Designing a minibinder against the probable chemoreceptor glutamine deamidase CheD from Bacterioplanes sanyensis

Target sequence: MTTYTVAPGEYRVSDQSSVILKTLLGSCVAVCLYDERVHVFGMNHFLLALDKYHQQSSVSGRYGIHAMELLINAMLKRGAEKKRMKAKVFGGANVLNQIGQQHFNIGQANVEFAFDFLQQEAIPVSSHDVGGENGRTILFDGSDLGVYVRLIDGRQQAQLLVEDESQWLSRQQQQQQRQPAGTVVFWDD

Starting binder: DTWWRYYNPGDAEDGYAAYKILFRAQRRMKEGDKAEARRLLEELLERPIPEASKEQTREYLRKLQ

Folding the sequences together gives this model.
């Protein structure tokens, strides 16, 4: 068994049953895609950037589209077909609310984006574990294509998640200002 | 000591509707509207959702008493 961690802004795809894809989610979202027929599976990890008022913007939407495009296209390159893909959606916790610093629910916004995208692309969502007040550890197991979810307990861990996500958001906003979100491109299967 | 929730690849549920009901219920819980939160969570339990999702929903219901 080989475990690969998928960090914020990353994605990974595999066709090997010995692979586990792991991630840690606060208000971020992970989308798990799989094609059971050819045993291709993948996971991304993203968080929508905020504008200066901590609200979502059109730039954030284009970043989310790009993150989903990268994952889907990587699946297609491994032999998956879009019409056979299924999704599971995880994360979107309100972890800033646990520390009493924020009333905007960025986690919900991330989840809503993921579901809206998947629905528009006609990729069924077979299950989800989203929202709430706790972060999550996610294991996407290549052996059975199932997903294990465990809540992250404790205020100190919530604070660390907030710090990590805040730093990543700051870096992502700077990168989005220098690189446009780009066009959504899907490979024909 | 939290347990792992498991979501199998064969799950085939109405994910688009179920998550909306869940978020509405979570919102009502934060607002202190326990009656509406309970109603929404009970509605969610009646839908074809995975067992892990039912377990999560029952945990929320227990918090409402």
């Amino acid at each position: 068994m080989t475990t690969y961690t998928v960090a914020p802004g990353e994605y990974r795809v595999s066709d090997q049953s010995s692979v586990i894809l792991k991630t840690l989610l606060g208000s971020c979202v992970a989308v798990c895609l799989y094609d059971e027929r050819v045993h291709v599976f993948g996971m991304n990890h993203f968080l929508l950037a905020l504008d200066k008022y901590h609200q979502q913007s059109s730039v954030s939407g284009r970043y989310g589209i790009h993150a989903m495009e990268l994952l889907i296209n990587a699946m297609l390159k491994r032999g998956a077909e879009k019409k056979r893909m299924k999704a599971k959606v995880f994360g979107g916790a309100n972890v800033l609310n646990q520390i009493g610093q924020q009333h905007f629910n960025i986690g919900q916004a991330n989840v809503e984006f993921a579901f809206d995208f998947l629905q528009q692309e006609a990729i069924p969502v077979s299950s989800h574990d989203v929202g709430g007040e706790n972060g999550r550890t996610i294991l996407f197991d290549g052996s059975d294509l199932g997903v294990y979810v465990r809540l992250i307990d404790g205020r100190q861990q919530a604070q660390l998640l907030v710090e990590d996500e805040s730093q990543w958001l700051s870096r992502q906003q700077q990168q989005q200002q220098r690189q446009p979100a780009g066009t959504v491109v899907f490979w024909d299967d | 000591d939290t347990w792992w929730r498991y979501y199998n690849p064969g799950d085939a549920e109405d994910g688009y509707a179920a998550y909306k009901i869940l978020f509405r219920a979570q919102r009502r819980m934060k607002e202190g509207d326990k009656a509406e939160a309970r109603r929404l969570l009970e509605e969610l339990l009646e839908r074809p959702i995975p067992e892990a999702s039912k377990e999560q929903t029952r945990e929320y219901l227990r918090k409402l008493q």

All structures and binding effects described here are computed, and none has been measured.

The first candidate is D1Q/E13R/P50M. All are loop positions in the binder: D1 has no lasting contact, E13 rests against the target's S126, and P50 against its S127. The result is far inferior to the start by the score, and no reliable bound pose emerges. Reversing a charge near the target's K86 and K88 may be costly, though losing the proline could matter too.

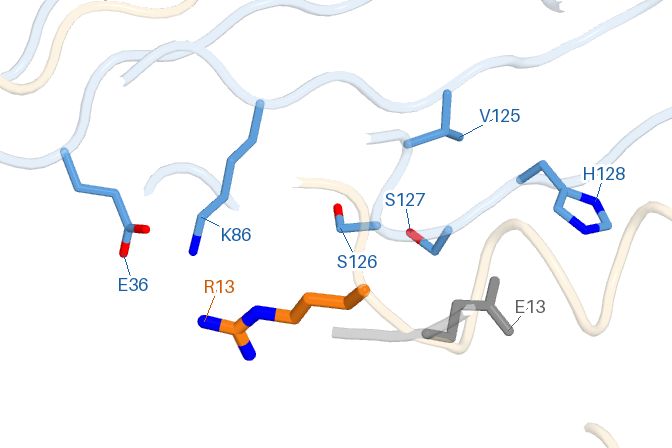
E13R overlaid on the earlier pose near target K86, S126 and S127, with the old side chain gray, the new one orange and target residues blue. These views use one predicted model apiece and draw its polar contacts as dashes; some don't hold up in repeat predictions, and the text doesn't count them.

Next comes P9F/Y16S/Y19Q. The binder's loop residue P9 sits against target Y34 and L145. On its first helix, Y16 covers target F115, Q119 and V125 and hydrogen-bonds to the I123 backbone, while Y19 lies on F115 and H128. This is a much poorer predicted binder, with no dependable placement. Removing both rings from F115 plausibly strips away too much hydrophobic contact.

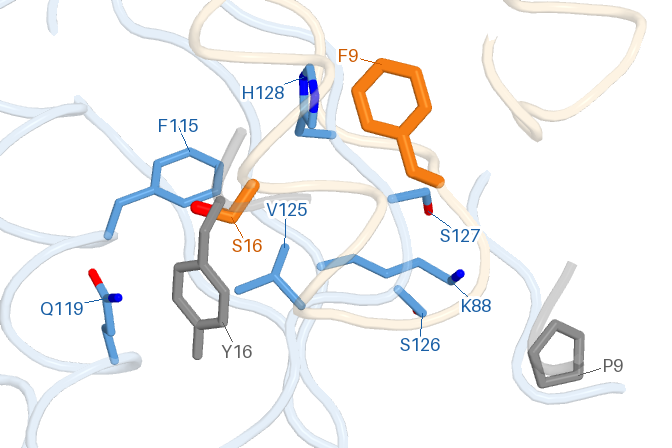
Y16S and P9F superimposed on the earlier pose, with target K88, F115, Q119 and V125.

In Y6K/A12K, the outgoing Y6 belongs to the binder's strand, where it hydrogen-bonds to target D144 and lies along G146 and Y148. A12, in a loop, only grazes target S126. The pair is predicted to stabilize the complex and becomes the current lead. K6 forms a salt bridge with D144 while still leaning on Y148, and binder E13 and Q26 gain hydrogen bonds to the target backbone at S126 and V130. K12 remains peripheral. Lysine suits a site offering both an acid for its charge and a ring for its carbon chain, so it is the likelier contributor, although neither change is tested alone.

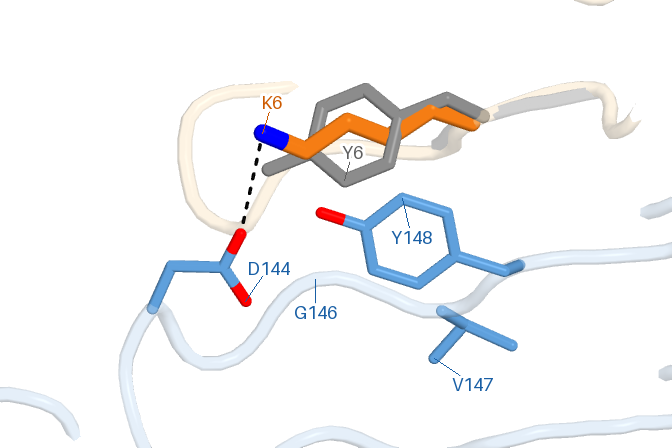
Y6K beside target D144, G146 and Y148.

With both lysines carried forward, the next candidate is T2Y/G10S/Y16Q. T2 brushes target R150, L151 and D153, G10 has no stable partner, and Y16 occupies the F115 patch. The score is essentially unchanged, so the current lead stays. Y2 and S10 make no persistent contact. Q16 lies against target F115 and Q119 and hydrogen-bonds to the F115 backbone, which may compensate for the lost ring.

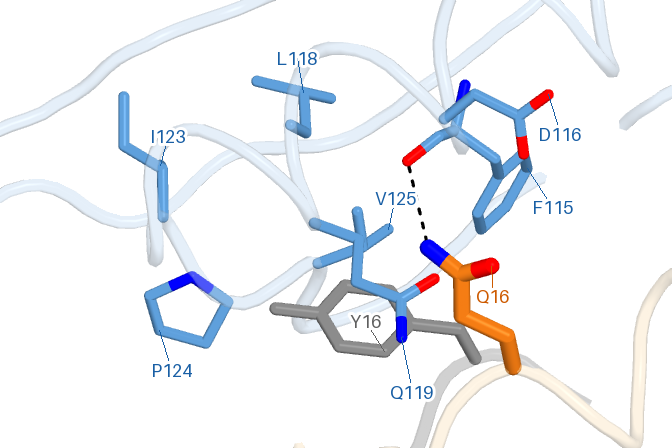
Y16Q with target F115, Q119, I123 and V125.

R5G/K6R/E13T alters the strand and the following loop. Binder R5 forms a salt bridge with target D129, close to the like-charged R136, and pairs its backbone with V149. K6 holds target D144, and E13 bonds backbone to backbone with S126. The changes are predicted to destabilize the complex severely, leaving its arrangement uncertain. Glycine is a reasonable suspect, since it removes the salt bridge and makes the strand more flexible.

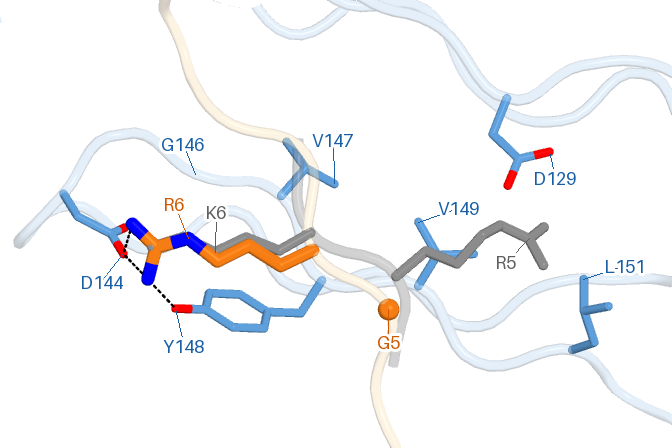
R5G and K6R near target D129, D144, Y148 and V149.

Y16Q/R27Q changes the first helix, where Y16 contacts target F115, Q119 and V125 and R27 has no regular partner. By the score it is level with the current lead, which is kept. Q16 again reaches the F115 backbone, Q27 stays free, and binder E13 gains a hydrogen bond to target H128. Position 16 apparently does not need to be aromatic.

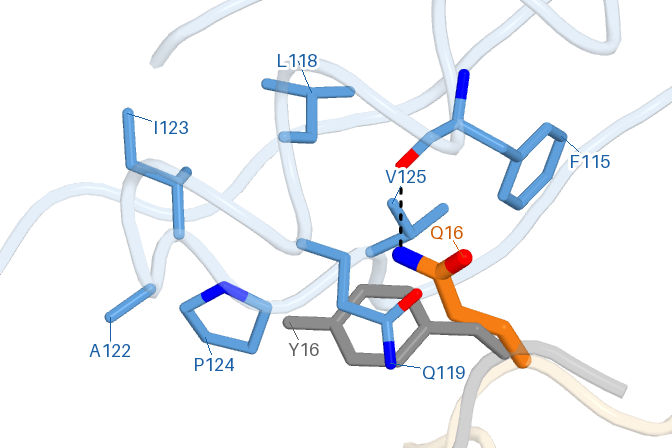
Y16Q alongside target F115, L118, Q119 and V125.

Y7F/Y19D/F23L follows. Binder Y7 nestles among target K88, F90, S127, H128, D129 and V149, with a hydrogen bond to D129 and backbone pairing to V147. Y19 touches target V111, F115 and H128, and F23, further along the helix, covers Q108, V111, V130 and G131. The candidate is greatly inferior by the score and cannot be placed with confidence. Losing the Y7 hydroxyl, putting an acid against a hydrophobic patch and shrinking F23 could each contribute.

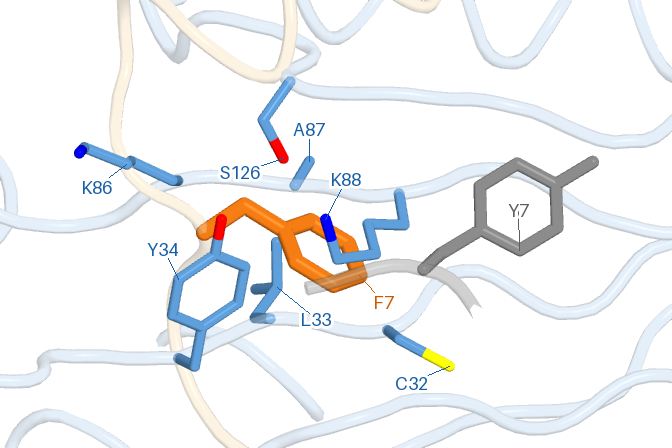
Y7F laid onto the earlier pose, near target Y34, K86, K88 and S126.

Y7N/P9I/Y19A replaces the same tyrosines, along with P9, which meets target Y34, E36 and L145. A far poorer predicted binder results, again without a trustworthy pose. Asparagine and alanine probably leave much of the space around target F90 and F115 unfilled, but the share of each change is unknown.

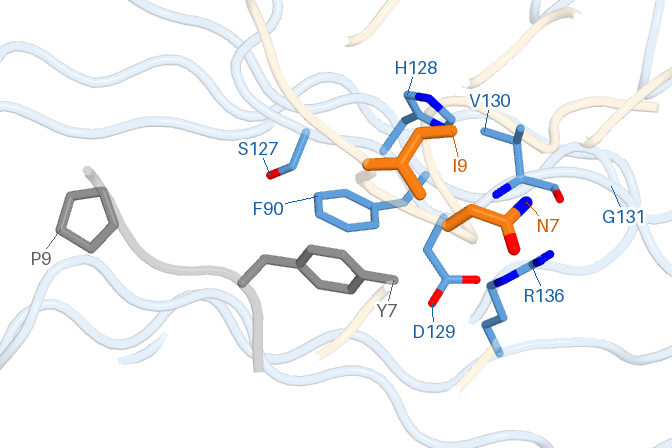
Y7N and P9I overlaid on the earlier pose, with target F90, S127, H128 and D129.

The next candidate is R5E/D11E/Y16F. R5 pairs with target D129, and Y16 bonds to the I123 backbone. D11, in the binder's loop, makes a salt bridge with target K88, hydrogen-bonds to S127 and touches S126. The set is predicted to destabilize the complex heavily, and no clear binding mode remains. Glutamate at position 5 would face another acid, while at position 11 it keeps the charge but may be too long.

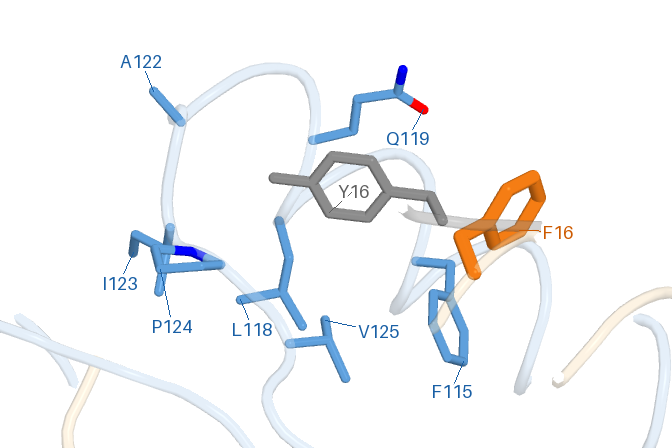
Y16F superimposed on the earlier pose beside target F115, Q119 and I123.

N8H/D14N stays within that loop. N8 hydrogen-bonds through its backbone to target K88, and D14 has no sustained contact. The score marks this candidate as far inferior. H8 keeps the backbone bond, N14 skims target V125, binder K6 gains a bond to target Y148, and E13 stops resting on S126. These small shifts do not explain so large a drop; the original residues may help shape the loop.

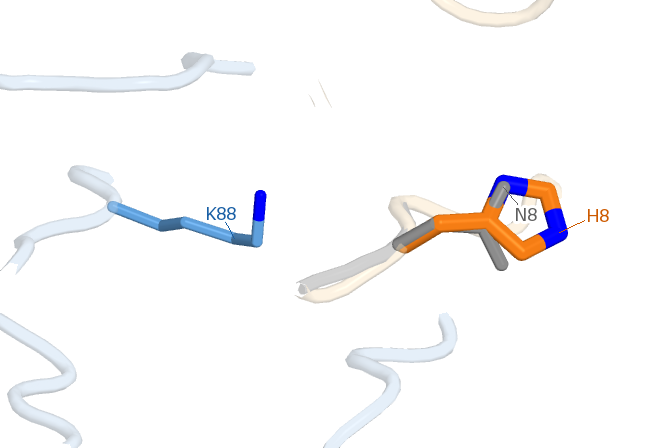
N8H next to target K88.

In F23M/Q56A, F23 starts out spanning target Q108, V111, V130 and G131, while Q56, on the third helix, hydrogen-bonds to D129. Predicted stability hardly moves, and the current lead stands. M23 touches only Q108, A56 loses its partner, and binder Q26 gives up its bond to target G132, against which binder Y60 now settles. That new contact may offset the losses, or the lost contacts may be worth little.

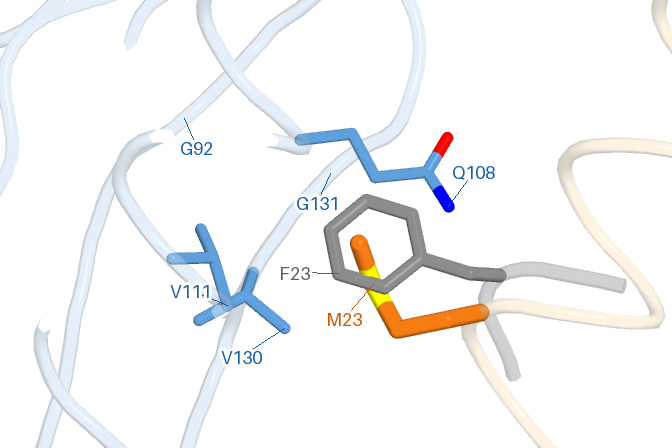
F23M with target Q108, V111, V130 and G131.

Q26N/K30R moves toward the end of the first helix. Q26 hydrogen-bonds to the target backbone at V130 and G132 and lies over G131, and K30 forms a salt bridge with E133. This is a poorer predicted binder. N26 loses its contacts, and R30 bonds to target Q108 instead of E133. Binder F23 shifts from target V111 and V130 toward E112, and E13 loses its backbone bond to S126, although G15 gains one to V125. Asparagine may be too short to reach, with the lost salt bridge adding to the cost.

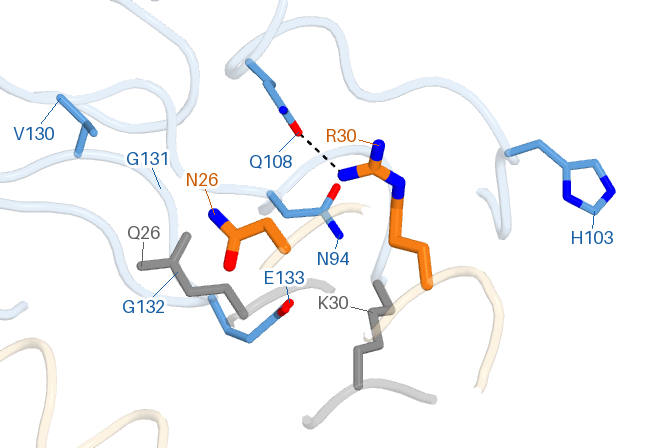
Q26N and K30R near target Q108, V130, G132 and E133.

P9N/D11S replaces the proline against target Y34, E36 and L145 and the aspartate linking K88 and S127. It is predicted to destabilize the complex substantially. N9 still touches Y34 and L145 and adds hydrogen bonds to K88 and the D144 backbone, but S11 only just reaches S126. Binder N8 and E13 lose their backbone bonds to target K88 and S126, while G15 gains bonds to V125 and H128. The new bonds seem unable to replace a salt bridge and a proline-stiffened loop.

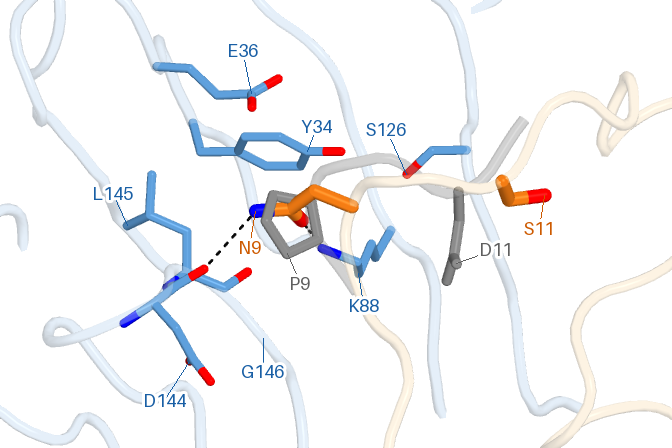
P9N and D11S among target Y34, K88, S126, D144 and L145.

D11H/F23W changes the partner of target K88 and the ring lying over V111 and G131. By the score it is much inferior, with no convincing pose. Histidine lacks the negative charge that complements K88, and tryptophan may be too bulky for its site.

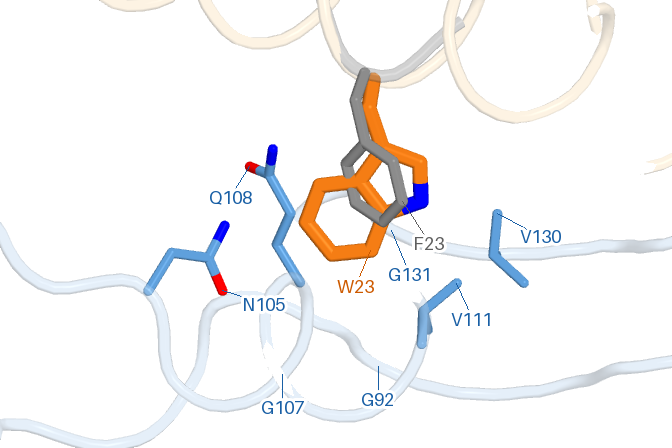
F23W laid onto the earlier pose by target Q108, V111, V130 and G131.

Then comes T2Y/Y16Q/A18T. T2 lightly touches the target around R150, Y16 sits on F115, Q119 and V125, and A18, on the first helix, is at the edge of target H128. This is a better predicted binder, and it takes over as the current lead. Y2 has no lasting contact, Q16 bonds to the F115 backbone, and T18 hydrogen-bonds to H128. Binder E13 also bonds to H128 and shifts its packing from S126 to S127, while K6 adds a bond to target Y148. T2Y/Y16Q brought no gain when combined with G10S, which points to the threonine hydroxyl as the useful addition, though A18T is never tested by itself.

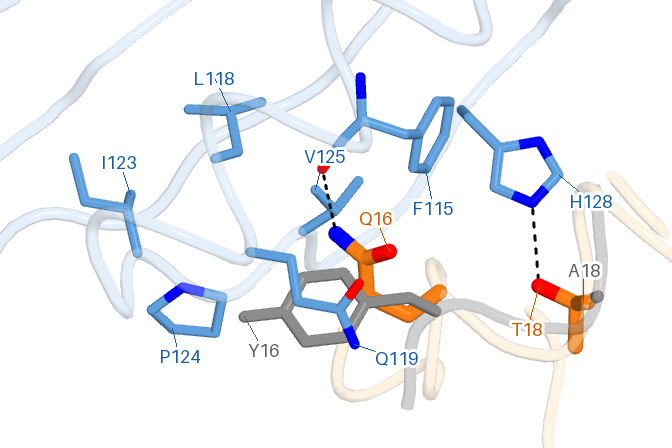
Y16Q and A18T with target F115, Q119 and H128.

On that background, R5A/D11E/F23Y changes the salt-bridge partners of target D129 and K88 and the ring over V111. The combination is predicted to destabilize the complex sharply, and its pose is unresolved. Alanine cannot pair with D129, and the longer acid or added hydroxyl may also fit badly.

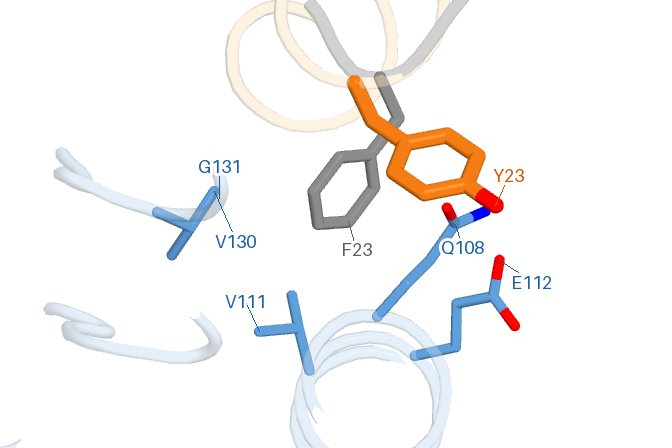
F23Y overlaid on the earlier pose near target Q108, V111, E112 and V130.

In R5F/K6R/Q16P, the outgoing R5 contacts target D129, V149 and L151, K6 contacts D144 and Y148, and Q16 contacts F115 and Q119. This is a far poorer predicted binder that finds no secure placement. Phenylalanine forfeits the salt bridge, and proline could distort the helix, so the effect of K6R cannot be separated out.

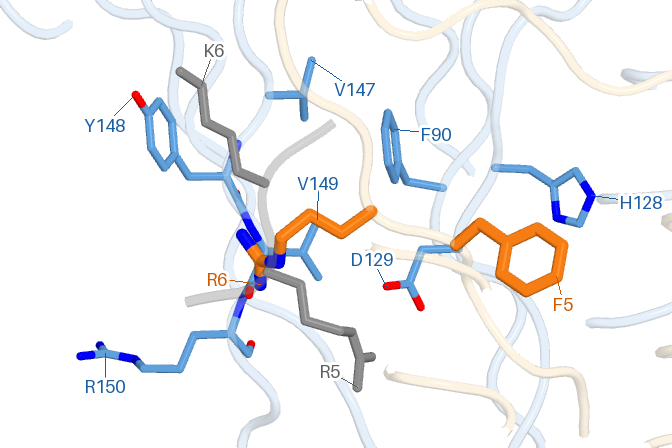
R5F and K6R superimposed on the earlier pose, with target D129, Y148 and V149.

The best design overall carries T2Y/Y6K/A12K/Y16Q/A18T. It is far superior to the start by the score, and its interface is modelled with confidence.

Final binder: DYWWRKYNPGDKEDGQATYKILFRAQRRMKEGDKAEARRLLEELLERPIPEASKEQTREYLRKLQ

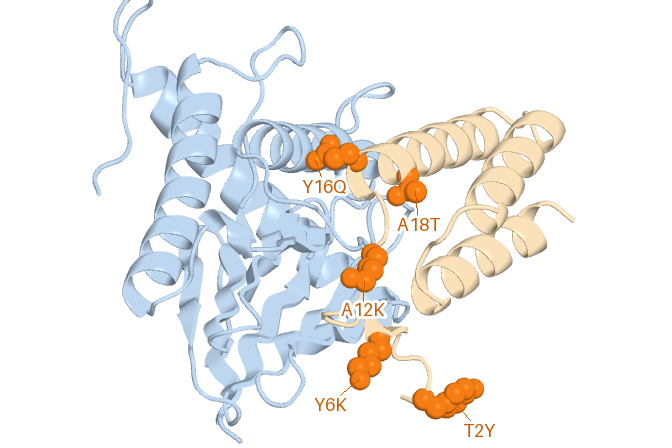
The final complex, with the target pale blue, the binder pale orange and side chains that differ from the start shown as orange spheres.

The predictions favor a binder strand paired with the target's V147 and V149, carrying arginine at position 5 for D129, lysine at 6 for D144 and Y148, and tyrosine at 7 between K88, F90 and D129. Binder W4, never varied, packs beside them on target T137, L139 and Y148. In the loop, they favor keeping N8, P9, E13 and D14, with a short acid at 11 for target K88.

On the binder's helix, the preferred pattern is glutamine or tyrosine at 16, a small hydrogen-bonding threonine at 18 for target H128, an aromatic ring at 19 for F115, and glutamine at 26 to reach the backbone around G131. Position 23 appears to suit phenylalanine or methionine, and binder R27 and Q56 seem replaceable.

The predictions argue against removing the charges at binder positions 5 and 11, lengthening D11, replacing Y7 and Y19, shortening Q26, or reworking the loop, even where it scarcely touches the target. Since every candidate combines changes, these are preferences inferred from groups of substitutions.